User: The target is the ATP synthase epsilon chain from unclassified Candidatus Omnitrophota.

Target: MAATIALRVLTSEGLVLEEEAVSVIAPGEPGYLGMLRNHAPLVTTLQPGKLTWRRPSGERRIARIGSGLLEVQRNRVTILTDAVSEPKTEASERGLTSSAT

Starting nanobody, numbered sequentially: EVQLLESGGGEVQPGGSLRLSCAASGFTFSDSVMSWYRQAPGKQREWVSTILPFGYAKYAESVKGRFTISRDNAKNTLYLQMSSLRAEDTAVYYCARVEPSGGSSYIGRPRNVWGQGTLVTVKP

Predicted structure:
Amino acid sequence: MAATIALRVLTSEGLVLEEEAVSVIAPGEPGYLGMLRNHAPLVTTLQPGKLTWRRPSGERRIARIGSGLLEVQRNRVTILTDAVSEPKTEASERGLTSSAT
Amino acid sequence: EVQLLESGGGEVQPGGSLRLSCAASGFTFSDSVMSWYRQAPGKQREWVSTILPFGYAKYAESVKGRFTISRDNAKNTLYLQMSSLRAEDTAVYYCARVEPSGGSSYIGRPRNVWGQGTLVTVKP
Repeated sequence: MAATIALRVLTSEGLVLEEEAVSVIAPGEPGYLGMLRNHAPLVTTLQPGKLTWRRPSGERRIARIGSGLLEVQRNRVTILTDAVSEPKTEASERGLTSSAT
Repeated sequence: EVQLLESGGGEVQPGGSLRLSCAASGFTFSDSVMSWYRQAPGKQREWVSTILPFGYAKYAESVKGRFTISRDNAKNTLYLQMSSLRAEDTAVYYCARVEPSGGSSYIGRPRNVWGQGTLVTVKP
């Protein structure tokens, strides 16, 4: 079974995004951070940028986020940010003519 | 059944302090993201603060440096310590639990479970 890390993203309006992921890549201020299950505890600030995660299905998901705070501990990534765009699936839009239907 | 019961509101003079409590039951409190909101008469509900399971918190600019959110996971209780209170802090304060999505990837409208609220009145 694929090892997962929980991902949740919140704004001042509450929970915006919650998923199980096999990997999470976030735009930390020192640089991009990759997180997998069993990541060591970490707190860092976030700069505006792309949040990327991979579902257990292999699907790669992308959202834009604003500045914020990231906490990872006990196999859970929690992001508190100023803004979150609607997530999109990468590459699936290139495989079929979904715009034609 | 999720329940959130706020207490600790009351009347206080400007510059005073109050500590609000929110007793929680019906869910695993130690795993939950918890928030405080407030609503003044005739105004929209306003976010005050959010605390993550492991104690890291973010605050609205209007309360930063004056309010402290905290949690006691052994007692399933959320707190808001309010200091240097001002007339503009008069509102009903609501404890909120962020509701799990049940596997949804995007929640265009936030979902919270709310308590009934506790009134804080700052009077000169």

Model: Every structure and binding outcome here is predicted from a modeled interface, not measured.

User: What happens on swapping the binder's isoleucine 107 to tryptophan, in CDR3?

Model: It is predicted to boost binding greatly, and this variant becomes the parent. Ile107 rests on target Leu15 and Val16, with a backbone hydrogen bond to Val16. Trp107 spans target Val16, Leu17 and Val84 through Pro87, while binder Gly108 takes over that bond and binder Tyr106 pairs with the backbone of target Glu18. The broad ring probably bridges two target segments that isoleucine cannot reach together.

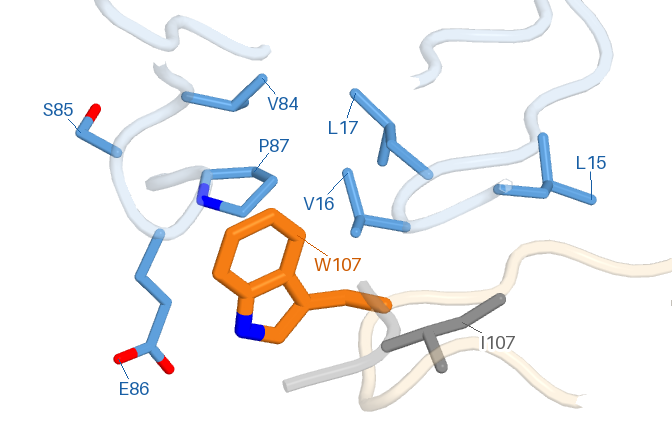
Isoleucine 107 to tryptophan (old side chain gray, new orange), with target Leu15 to Leu17 and Val84 to Pro87 in blue. Dashes in these pictures mark polar contacts in a single prediction; the description keeps to bonds found in a majority of the models.

User: And tryptophan 107 to leucine?

Model: That is a large predicted loss. Leu107 falls back on isoleucine's contacts with target Leu15 and Val16, and binder Tyr106 and Gly108 lose their backbone bonds. Being hydrophobic is apparently not enough here.

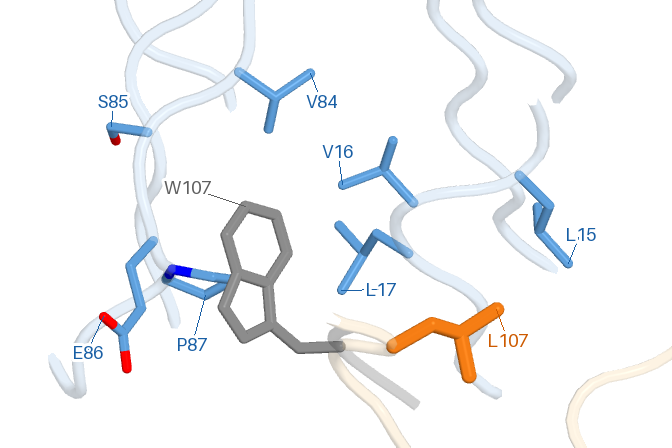
Tryptophan 107 to leucine, with target Leu15 to Leu17 and Val84 to Pro87.

User: What about leucine 52 to aspartate, in CDR2?

Model: It scores far below the parent. Leu52 lies against target Glu71, so aspartate might bring two negative charges together, but the variant has no reliable modeled placement to confirm this.

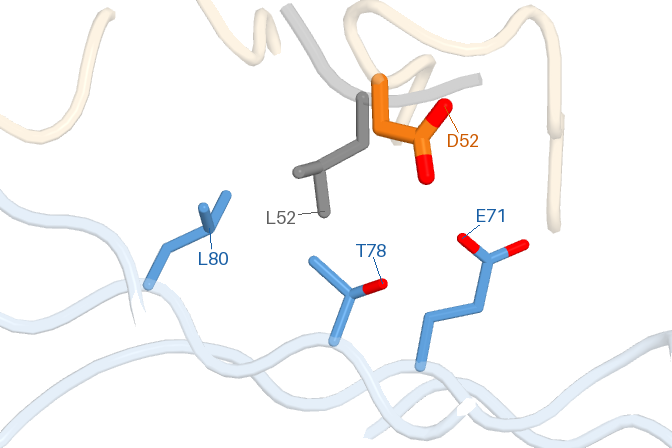
Leucine 52 to aspartate, with target Glu71, Thr78 and Leu80.

User: Phenylalanine 54 to tyrosine in CDR2, with proline 110 to arginine in CDR3?

Model: The pair is predicted to diminish binding. Tyr54 keeps the ring's contacts and adds a hydrogen bond to target Gln73. Pro110 covers target Glu13 through Val16, whereas Arg110 engages only Leu15, through packing and a backbone bond. That narrower footprint may be the cost, though neither swap is isolated.

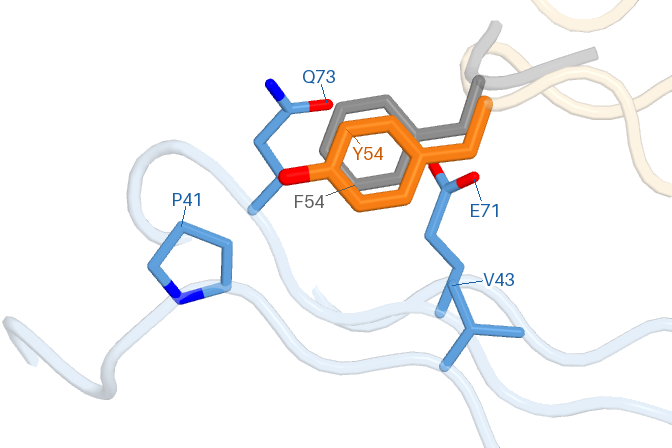
Phenylalanine 54 to tyrosine, with target Pro41, Val43, Glu71 and Gln73.

User: Phenylalanine 54 to leucine, with serine 104 to threonine in CDR3?

Model: These are predicted to be tolerated, leaving the parent unchanged. Leu54 retains target Glu71 and Gln73 but gives up Pro41 and Val43, suggesting the ring is dispensable. Either residue at 104 only grazes target Glu18.

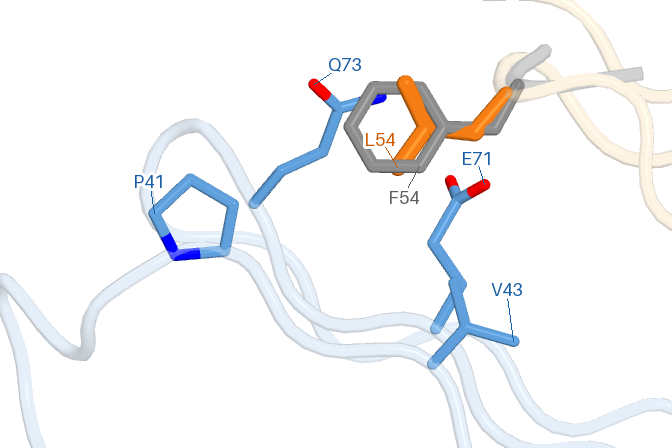
Phenylalanine 54 to leucine, with target Pro41, Val43, Glu71 and Gln73.

User: How do serine 101 to lysine and tyrosine 106 to isoleucine fare, both in CDR3?

Model: Together they score below the parent. Despite its positive charge, Lys101 loses serine's side-chain hydrogen bond to target Glu18 and forms no salt bridge. Ile106 keeps its backbone bond but shifts its packing from target Val16 to Glu18. Either swap could be responsible.

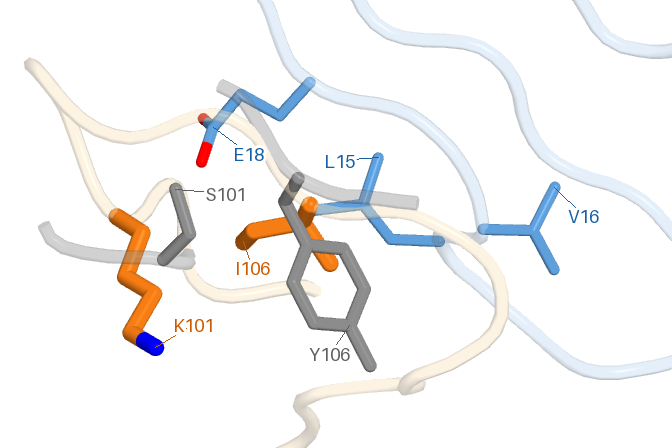
Serine 101 to lysine and tyrosine 106 to isoleucine, with target Leu15, Val16 and Glu18.

User: Lysine 58 to isoleucine, in CDR2?

Model: This is predicted to be very damaging. Lys58 lies along target Leu69 and Leu80 and forms a salt bridge with Asp82, while Ile58 keeps only Leu80. The site seems to suit a long hydrocarbon stem with a positive tip.

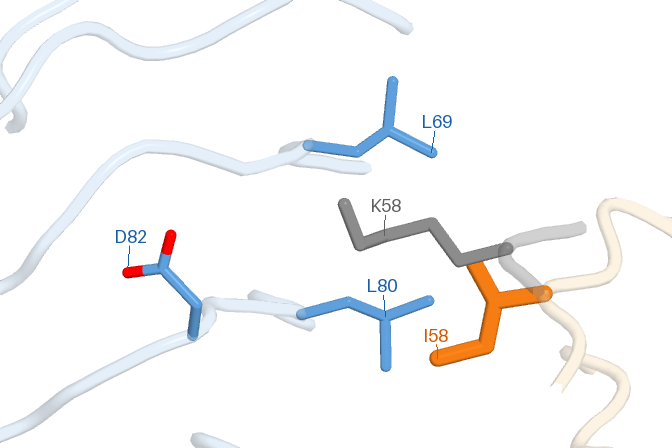
Lysine 58 to isoleucine, with target Leu69, Leu80 and Asp82.

User: Phenylalanine 54 to aspartate, plus serine 104 to alanine?

Model: The predicted loss is large. No dependable binding arrangement emerges, so new contacts are unknown. Replacing a hydrophobic ring with an acid beside target Glu71 is a plausible cause, since binder Ser104 makes little contact, but the swaps are not separated.

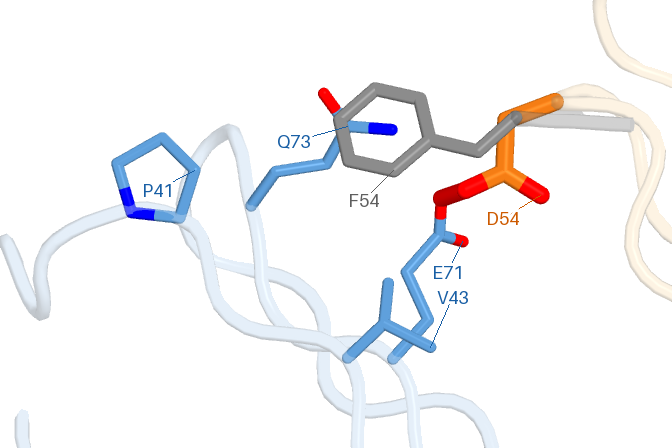
Phenylalanine 54 to aspartate, with target Pro41, Val43, Glu71 and Gln73.

User: What does proline 110 to tyrosine do?

Model: It is predicted to diminish binding. Tyr110 keeps target Leu15 and Val16 but leaves Glu13 and Gly14, and binder Asn112 loses its hydrogen bond to the backbone of target Glu13. A bulky ring may fit poorly against this target loop.

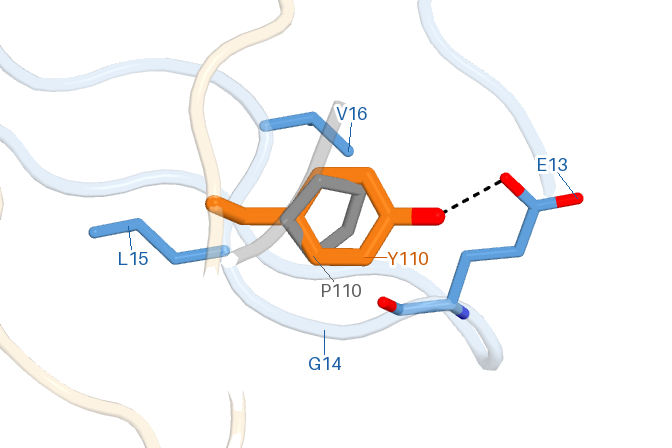
Proline 110 to tyrosine, with target Glu13 to Val16.

User: Leucine 52 to phenylalanine, with glycine 108 to asparagine in CDR3?

Model: This variant scores far below the parent and cannot be placed on the target with confidence. Phenylalanine might crowd the area around target Glu71, or asparagine might disturb glycine's backbone pairing with target Val16. Both are conjecture.

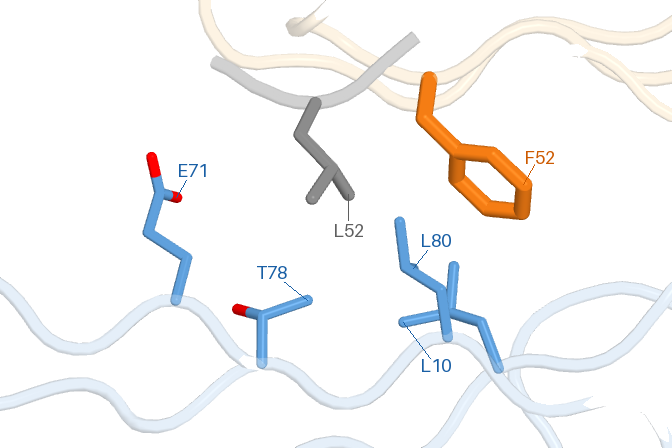
Leucine 52 to phenylalanine, with target Leu10, Glu71, Thr78 and Leu80.

User: Serine 105 to tyrosine, in CDR3?

Model: It scores level with the parent and is not carried forward. Ser105 hardly meets the target, whereas Tyr105 lies on target Glu19 and hydrogen-bonds to Arg61. The added contacts bring no clear predicted benefit.

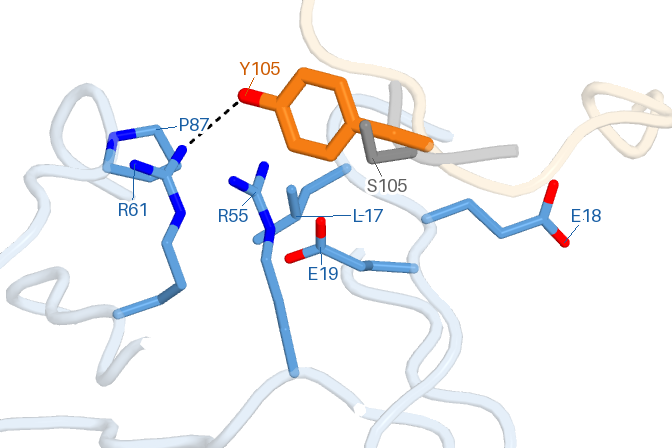
Serine 105 to tyrosine, with target Leu17 to Glu19, Arg55, Arg61 and Pro87.

User: Valine 98 to alanine and proline 110 to glycine, both in CDR3?

Model: They give a large predicted gain, and both join Trp107 in the new parent. Ala98 mostly withdraws from target Leu10 and Leu15, and Gly110 from target Glu13 through Val16. Meanwhile, binder Ser104 gains a backbone bond with target Glu20, and binder Tyr106 reaches target Leu15. Smaller residues may let CDR3 settle along the target strand, though the contacts do not fully explain the gain and neither swap can be credited alone.

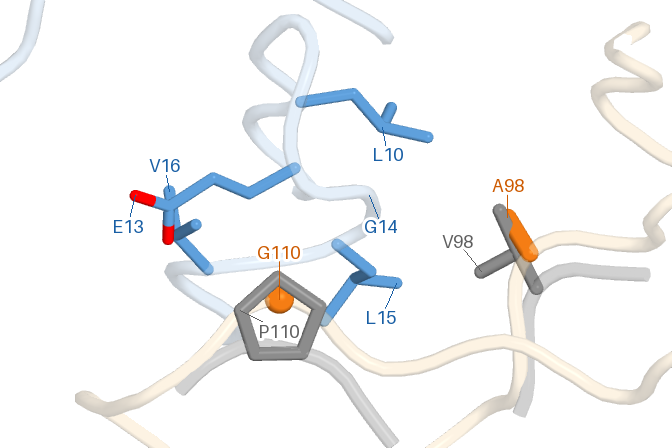
Valine 98 to alanine and proline 110 to glycine, with target Leu10 and Glu13 to Val16.

User: Tyrosine 56 to phenylalanine in CDR2, with tyrosine 106 to methionine?

Model: The combination is predicted to be damaging. Phe56 still meets target Val43, and Met106 adds packing against target Leu17 and Glu18. However, binder Arg111 and Asn112 lose hydrogen bonds to the target backbone. Although binder Gly110 gains one, the loop may sit less favorably.

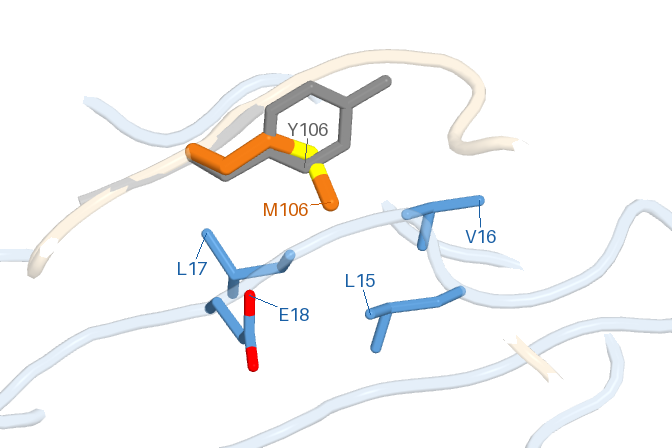
Tyrosine 106 to methionine, with target Leu15 to Glu18.

User: And tyrosine 106 to serine?

Model: It scores below the parent. Ser106 keeps the backbone bond to target Glu18 and adds a side-chain bond, but abandons target Leu15 and Val16. Binder Asn112 again loses its bond. Covering those hydrophobic residues seems worth more than the extra polar contact.

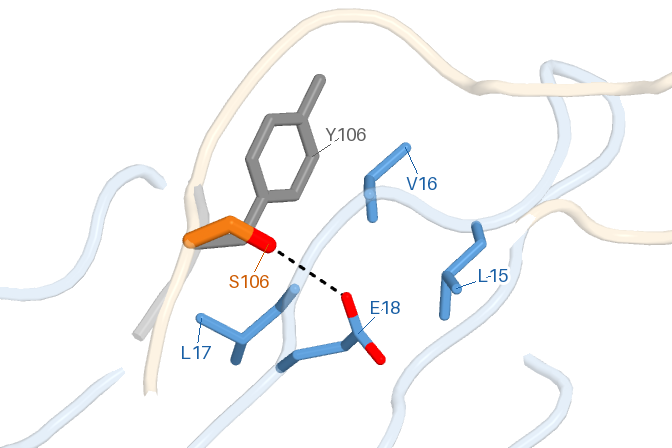
Tyrosine 106 to serine, with target Leu15 to Glu18.

User: Valine 33 to leucine in CDR1, with glycine 108 to aspartate?

Model: These are predicted to diminish binding sharply. Leu33 extends beyond target Leu10 to Arg8 and Thr78, while binder Asp31 loses its backbone bond to target Arg8. Asp108 stays paired with target Val16, and binder Arg109 gains a salt bridge to target Glu13. Crowding at 33 or strain at 108 could outweigh the additions.

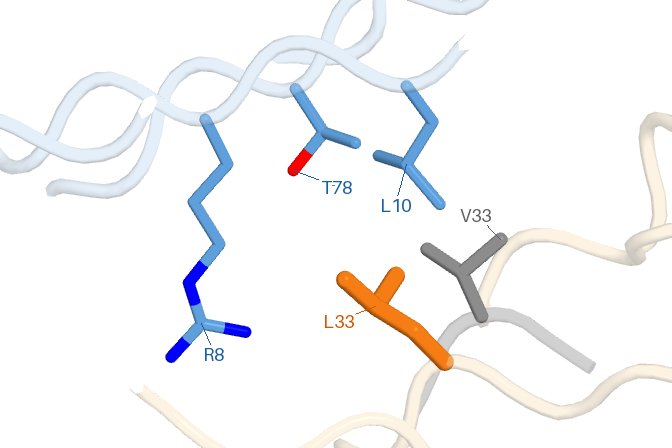
Valine 33 to leucine, with target Arg8, Leu10 and Thr78.

User: Glycine 108 to arginine, with its neighbor arginine 109 to glutamine?

Model: The result is a predicted loss. Arg108 lacks glycine's backbone bond to target Val16, and binder Ser104 loses its bond to target Glu20. Position 109 makes little contact either way, so disrupted strand pairing is a likely, though unproven, explanation.

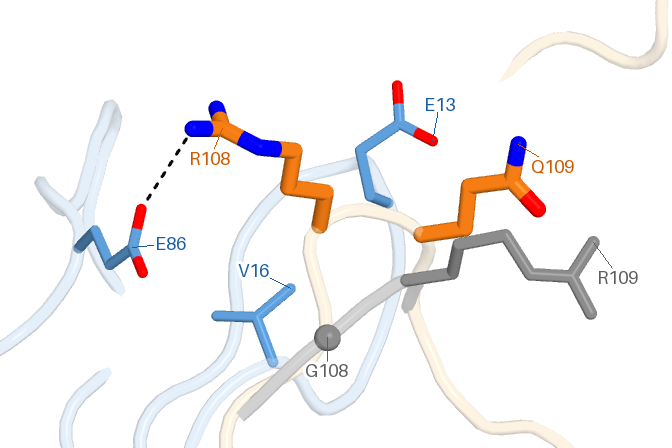
Glycine 108 to arginine and arginine 109 to glutamine, with target Glu13, Val16 and Glu86.

User: What about serine 104 to valine?

Model: It is predicted to be tolerated, and the parent stays. Val104 loses the backbone bond to target Glu20 and only brushes Glu18, suggesting that this bond matters little by itself.

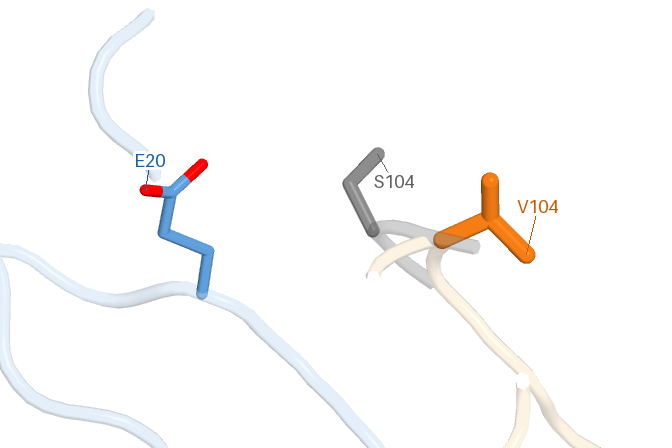
Serine 104 to valine, with target Glu20.

User: Which design ranks highest overall?

Model: The one combining isoleucine 107 to tryptophan, valine 98 to alanine and proline 110 to glycine. It scores far above the start and has a confidently predicted interface.

Sequence: EVQLLESGGGEVQPGGSLRLSCAASGFTFSDSVMSWYRQAPGKQREWVSTILPFGYAKYAESVKGRFTISRDNAKNTLYLQMSSLRAEDTAVYYCARAEPSGGSSYWGRGRNVWGQGTLVTVKP

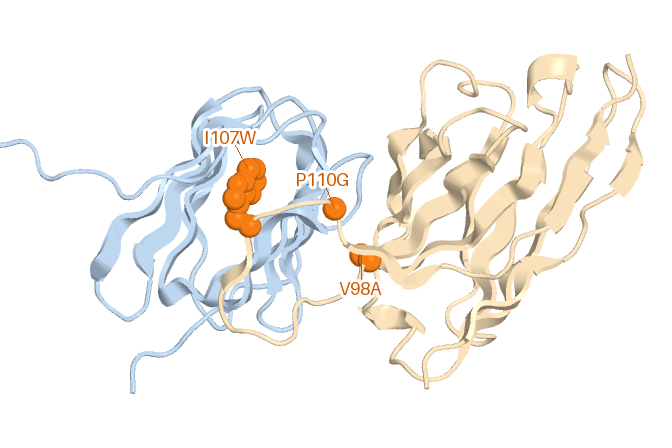
The final complex, with the target pale blue, the binder pale orange and side chains differing from the start as orange spheres.

User: What does this target want from a binder?

Model: The predictions favor a CDR3 that pairs backbone to backbone with the target strand around Leu15 to Glu18. Within that loop, they favor tryptophan at 107 reaching target Val84 through Pro87, tyrosine at 106 covering target Leu15 and Val16, and small residues at 98 and 110 together. Glycine looks safest at 108, though its replacements all come with a second swap.

In CDR2, they favor lysine at 58 opposite target Asp82, leucine at 52, and a hydrophobic residue such as phenylalanine or leucine at 54. Binder positions 104 and 105 appear permissive. The predictions argue against acidic side chains near target Glu71, bulk at binder position 110, and trading the rings at 106 and 107 for smaller side chains.